Tuning a minibinder against a bacterial RidA protein

The target is a bacterial protein of the RidA family. Its binding site is largely helical, with neighbouring loops and strand residues, and mixes charged and polar side chains with a few nonpolar ones.

Target sequence: MTAIQTPHAPAAIGPYAQGRTGSLSGRWIVSSGQVGLDPATGKLVPGGVGAETERALQNLDAVLNAAHAGLGDVVKTTVFLADMGDFAAMNEVYGRFFPEPKPARSTVAVRSLPRDARVEIEAWAFLP

The binder has 83 residues and meets this surface with two helices.

Starting sequence: SVPMTKEEKILRKIEKELLKIQDSLRKILFALIAADKETEDGGRKERVKELIQKVWDILKPLNRILDAVEQMIEEVREEAARQ

Co-folded model of the target and the binder:
Amino acid sequence: MTAIQTPHAPAAIGPYAQGRTGSLSGRWIVSSGQVGLDPATGKLVPGGVGAETERALQNLDAVLNAAHAGLGDVVKTTVFLADMGDFAAMNEVYGRFFPEPKPARSTVAVRSLPRDARVEIEAWAFLP
Amino acid sequence: SVPMTKEEKILRKIEKELLKIQDSLRKILFALIAADKETEDGGRKERVKELIQKVWDILKPLNRILDAVEQMIEEVREEAARQ
């Protein structure tokens, strides 16, 4: 699967690709949105949006692993933030969890998230 | 009733071992990501980032093997169910 890049659209302003493309001859995996819950305790991890982003991405990876995929197979994410002021802190963590080429991404702020989370992340992955 | 064939039992053993490898590599990956966060020396930080990329390069084909083995298990089960 290939990252799309063109000078005729705005350059990425974070750890994402403008778009991703690939053949439809494989299988796709979609995840539910993941929040920073510790699967052992069912509670949000302490430490704010950075810690929650890390945990959410580890949870996302675990979901993908159950379908015999990983974060490296992700082509699209959607990131929901409780506060857009957390964008930079989320980016710093998020960028460490995805290899190149990065997934395409949308990031939006919402009124609230489940369990009073600071971040929720859902993903599409593709296996050829 | 459809008991597990010998072929299916072997494939499930293979799958079990591959899942152990995946779990170990996942733990190594997250430890390396933590190391990247904590490393201040620029040279070591760059080497840690290179290791992270290499672990990703291993995980991708491992996951392809897991997918193929699961597909074979399903095929064997469907064949046994028709007999």

All structures and binding effects described here are computed, and none has been measured. Each candidate makes substitutions in the binder and is compared with the best design so far, initially the starting sequence.

The first candidate combines F30M and D36W in helix 1. F30 rests against target Q58, D61 and F97, while D36 forms a salt bridge with target R96. Is the pair affinity-enhancing, affinity-reducing or neutral?

Prediction: Affinity-reducing. The new side chains cannot be placed reliably. Losing either the aromatic ring or the salt bridge could be responsible.

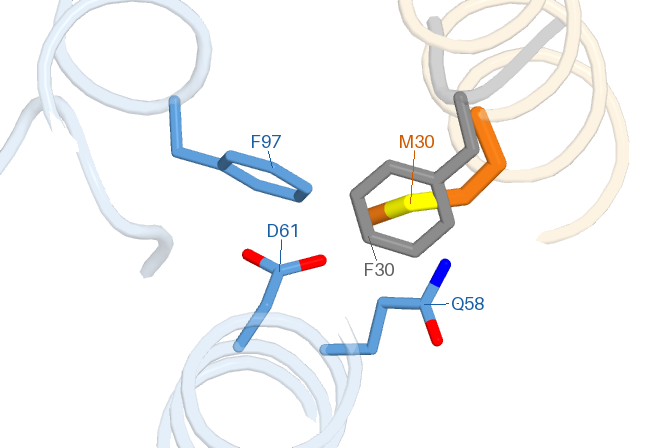
F30M beside target Q58, D61 and F97, with the old side chain gray, the new one orange and target residues blue. Only one of the repeated predictions is pictured each time, with dashes for its possible hydrogen bonds; some don't hold up in repeat predictions, and the text doesn't count them.

Binder K37, in helix 1, lies against target R96. Binder R64, in helix 2, pairs with target D73 and touches L127. Does K37W with R64Y enhance binding?

Prediction: No, it reduces binding. Two positive side chains become bulky rings, but the modelled arrangement is uncertain and neither can be blamed alone.

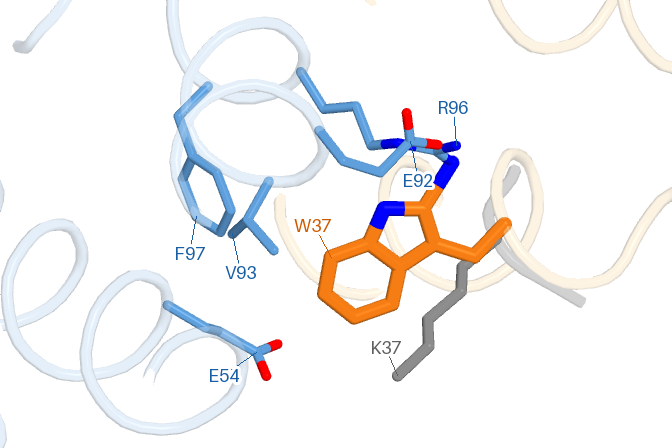
K37W near target E54, R96 and F97.

R26Y replaces a helix 1 arginine that forms a salt bridge with target D61, hydrogen-bonds to N65 and the Q58 backbone, and touches A62, though it sits near the like charge of R55. Does binding stay intact?

Prediction: No, it is impaired. No dependable structure emerges, but tyrosine cannot supply the salt bridge, a likely cost.

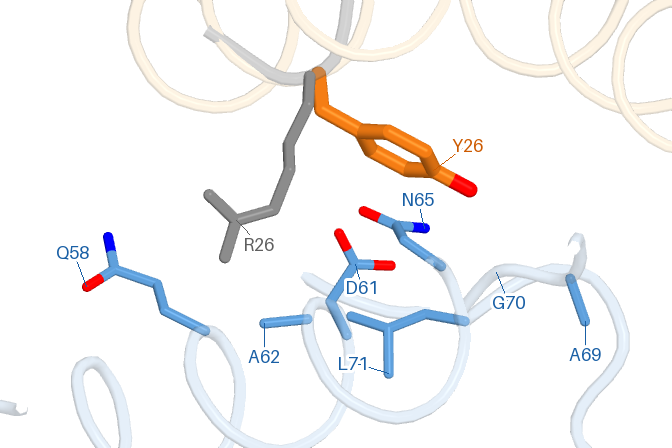
R26Y among target Q58, D61, A62 and N65.

Binder I33, in helix 1, sits against target R96 and F97, and binder D67, in helix 2, pairs with target R27. With I33D and D67Y, does the design bind more or less avidly?

Prediction: Less avidly. The geometry is unresolved. Putting a charge beside target F97 may be costly, though the two effects are not separated.

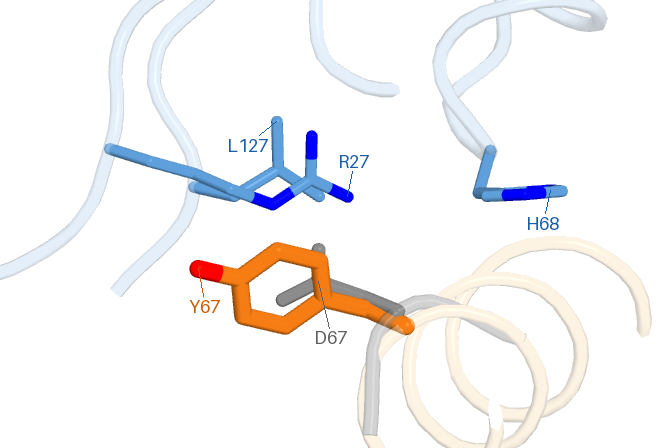
D67Y with target R27, H68 and L127.

K60T shortens a helix 2 side chain that hydrogen-bonds to the backbone of target G72. Is it an improvement or a liability?

Prediction: Neither, it is about neutral. Threonine's placement is unclear, but the lysine's bond appears dispensable. The starting design remains the best so far.

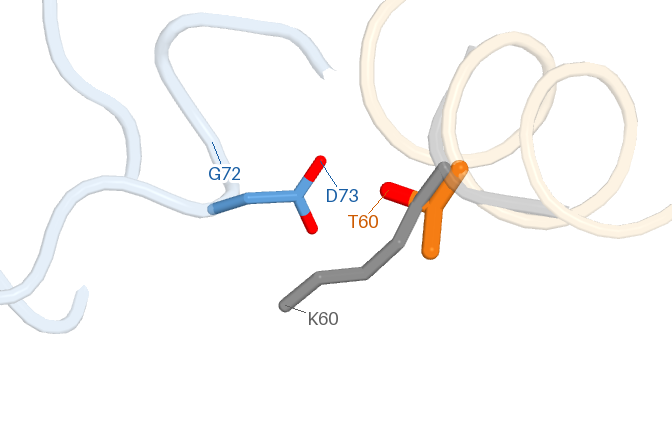
K60T near target G72 and D73.

R64Y now comes with E70N, also in helix 2. R64 contacts target D73 and L127, while E70 touches and hydrogen-bonds to target H68. Does the pair raise affinity, lower it or leave it alone?

Prediction: Affinity is about the same. There is no trustworthy structure to explain why, but the salt bridge to D73 seems not to be essential.

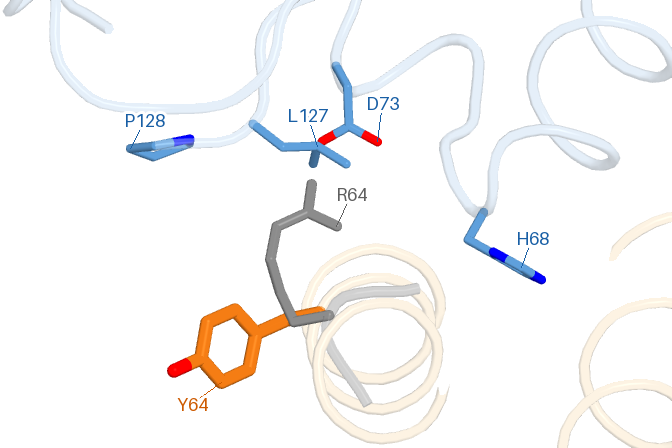
R64Y with target H68, D73, L127 and P128.

Binder N63, in helix 2, nestles against target H68 and A69 and hydrogen-bonds to the A69 backbone. Does N63Q strengthen binding?

Prediction: No, it weakens it. The new contacts are uncertain. Glutamine carries the same amide one carbon farther out, so the fit probably depends on length.

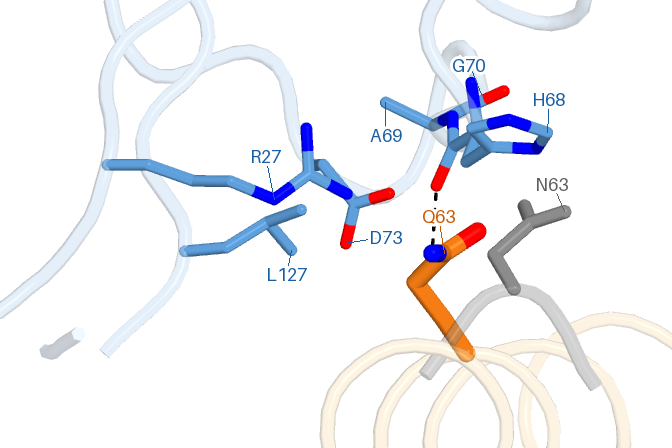
N63Q beside target H68, A69 and G70.

F30H changes the helix 1 ring that lies on target Q58, D61 and F97. Is binding preserved?

Prediction: Yes, essentially untouched. Histidine cannot be positioned with confidence, but a smaller, more polar ring may cover the surface adequately. F30 stays.

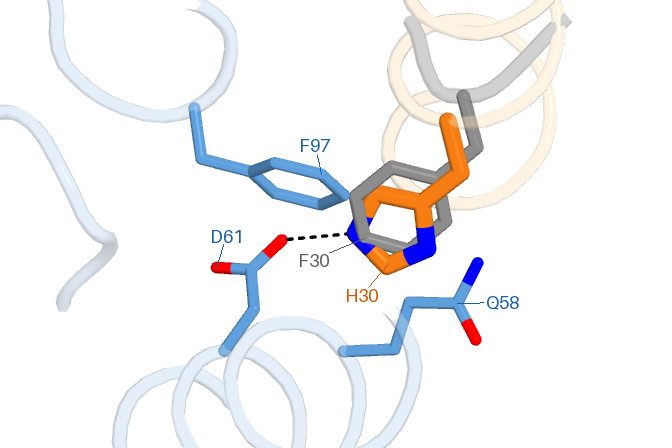
F30H with target Q58, D61 and F97.

D36E and K60R each keep their charge. D36 pairs with target R96, and K60 bonds to the target G72 backbone. Does this candidate bind more or less avidly?

Prediction: About equally avidly, so neither is kept. E36 retains the salt bridge, while R60 only grazes target G72, D73, P99 and E100, again suggesting that the backbone bond matters little.

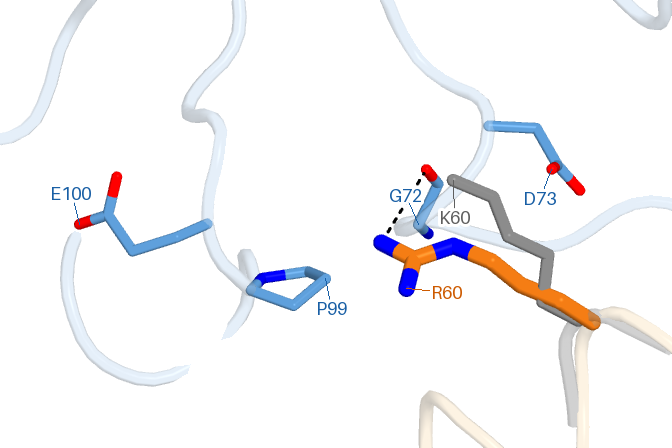
K60R near target G72, D73, P99 and E100.

Binder Q22, in helix 1, touches target N65, and binder D67 forms the salt bridge with target R27. Does Q22R with D67Y improve binding, or is it a liability?

Prediction: It improves binding greatly, and both substitutions enter the best design so far. R22 still touches target N65 and adds hydrogen bonds to its backbone and to H68. Y67 lies against target R27. Arginine's reach and the ring's broad face could both help. D67Y also appeared in a losing candidate with I33D, so the accompanying substitution evidently matters.

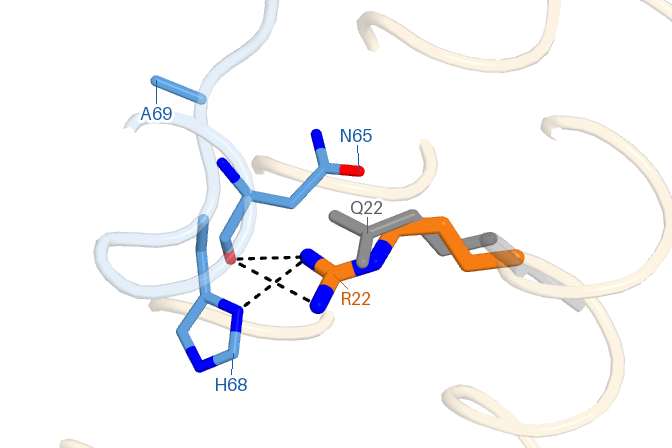
Q22R beside target N65, H68 and A69.

On this new background, R26M replaces the arginine that bonds to target Q58, D61 and N65 with an uncharged chain. Is it affinity-enhancing, affinity-reducing or neutral?

Prediction: Affinity-reducing. M26 merely brushes D61 and N65. Together with R26Y, this suggests that arginine's polar bonds outweigh any repulsion from target R55.

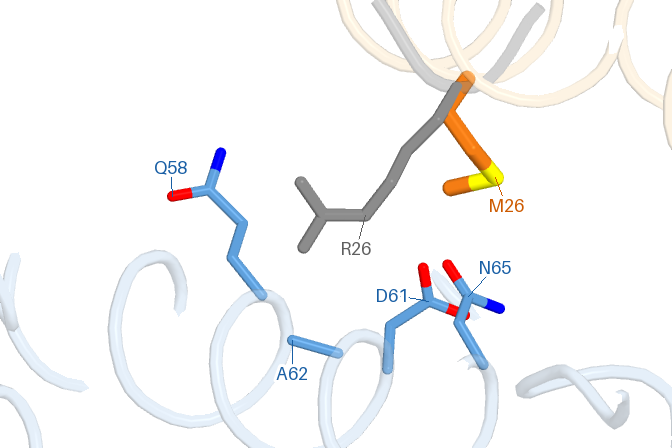
R26M with target Q58, D61, A62 and N65.

R22S and E70N shorten two side chains that hydrogen-bond to target H68, with R22 also reaching the N65 backbone. Do they enhance binding?

Prediction: No, they reduce it. S22 hydrogen-bonds to N65, but N70 scarcely reaches H68. Binder R26 loses its bond to the target Q58 backbone, moves away from R55 and settles against N65, while binder Y67 gains contact with H68. The added packing apparently cannot replace the lost bonds.

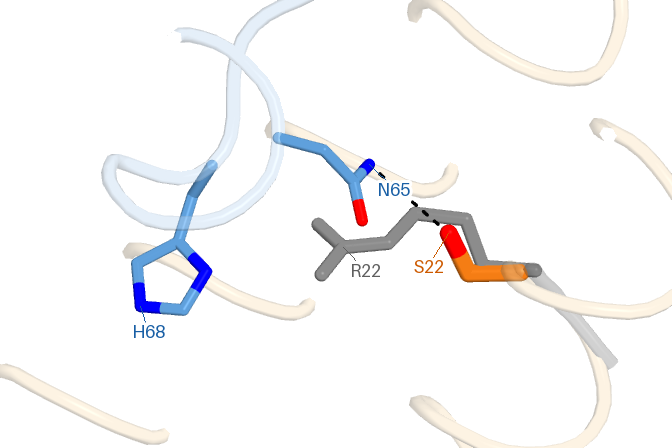
R22S beside target N65 and H68.

R22S is next paired with L66Q in helix 2. R22 bonds to target N65 and H68, and L66 leans on H68. Does binding remain intact?

Prediction: No, it is impaired. Q66 still touches H68, S22 bonds to N65, and binder R26 and Y67 shift contacts as before. Losing R22 is the common thread and the likely cause, although it is not tested alone.

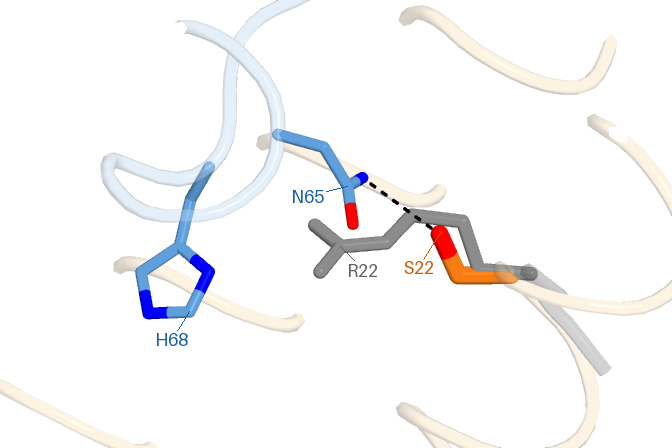
R22S in this pairing, with target N65 and H68.

F30Y adds a hydroxyl to the ring facing target Q58, D61 and F97. Is binding tighter or looser?

Prediction: About the same, so F30 is retained. Y30 keeps contact with Q58 and F97 and hydrogen-bonds to D61. That bond may only repay the cost of displacing water.

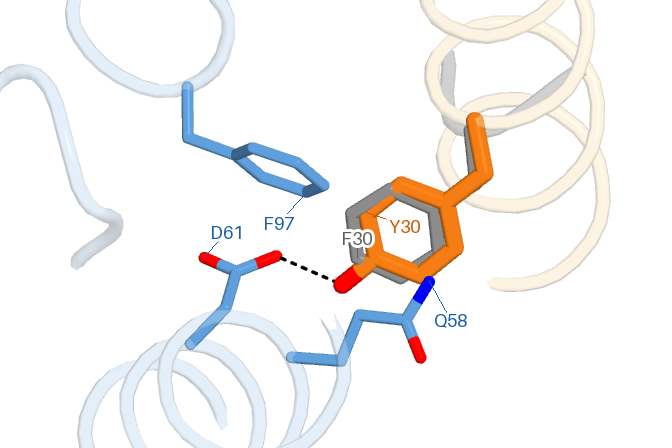
F30Y with target Q58, D61 and F97.

K37R keeps the positive charge on the helix 1 residue touching target R96. Does it help binding or hurt it?

Prediction: Neither, and K37 stays. R37 still touches R96 and gains a salt bridge with target E54. Salt bridges exposed to water often contribute little, which may apply here.

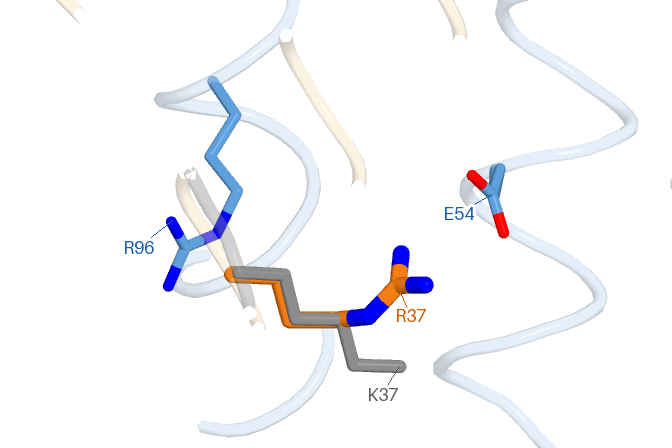
K37R with target E54 and R96.

Binder W56, in helix 2, spreads across target R96, F97, F98 and P99. Is W56H affinity-enhancing, affinity-reducing or neutral?

Prediction: Affinity-enhancing, and it is kept. H56 hydrogen-bonds to the target F97 backbone and stays against P99. Binder Q53 gains contact with P99 and a bond to the target E100 backbone, and binder D36 now nestles against R96. The smaller, polar ring probably suits the exposed backbone and lets its neighbours settle closer.

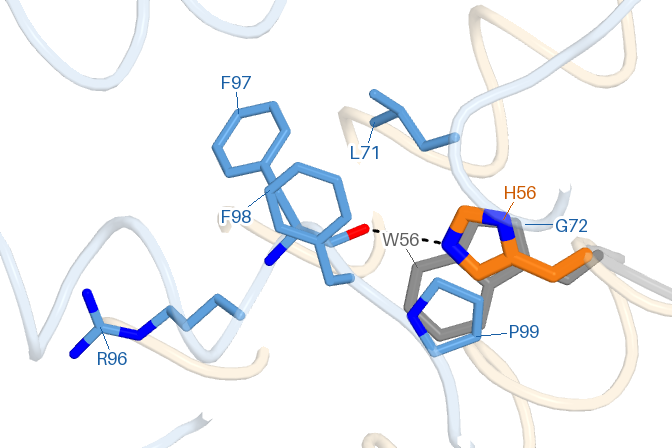
W56H among target R96, F97, F98 and P99.

The best design overall carries Q22R, W56H and D67Y. It is predicted to bind far better than the start, with a confidently modelled interface.

Final sequence: SVPMTKEEKILRKIEKELLKIRDSLRKILFALIAADKETEDGGRKERVKELIQKVHDILKPLNRILYAVEQMIEEVREEAARQ

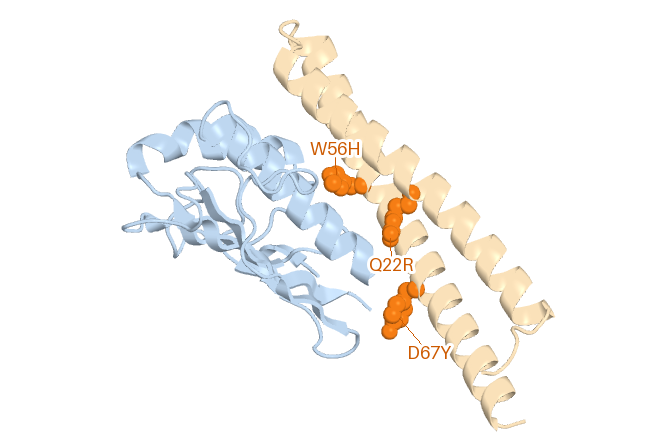
The final complex, with the target pale blue, the binder pale orange and side chains that differ from the start as orange spheres.

On binder helix 1, the predictions favor two arginines: one at 22 to reach target N65 and H68, and one at 26 to pair with target D61. Binder position 30 accepts phenylalanine, tyrosine or histidine, suggesting that a ring is what counts. Beside target R96 and F97, the best design keeps a nonpolar residue at 33, an acid at 36 and a long basic residue at 37. Departures from those types fare worse, though only in paired substitutions.

On helix 2, the predictions favor histidine over tryptophan at 56, facing the target F97 backbone, and a short amide at 63, facing target A69. Tyrosine at 67, against target R27, is favored in company with binder R22. Binder positions 60, 64 and 70 look more forgiving. The changes to avoid are replacing either helix 1 arginine and lengthening N63, while extra polar bonds from positions 30 and 37 bring no clear predicted gain.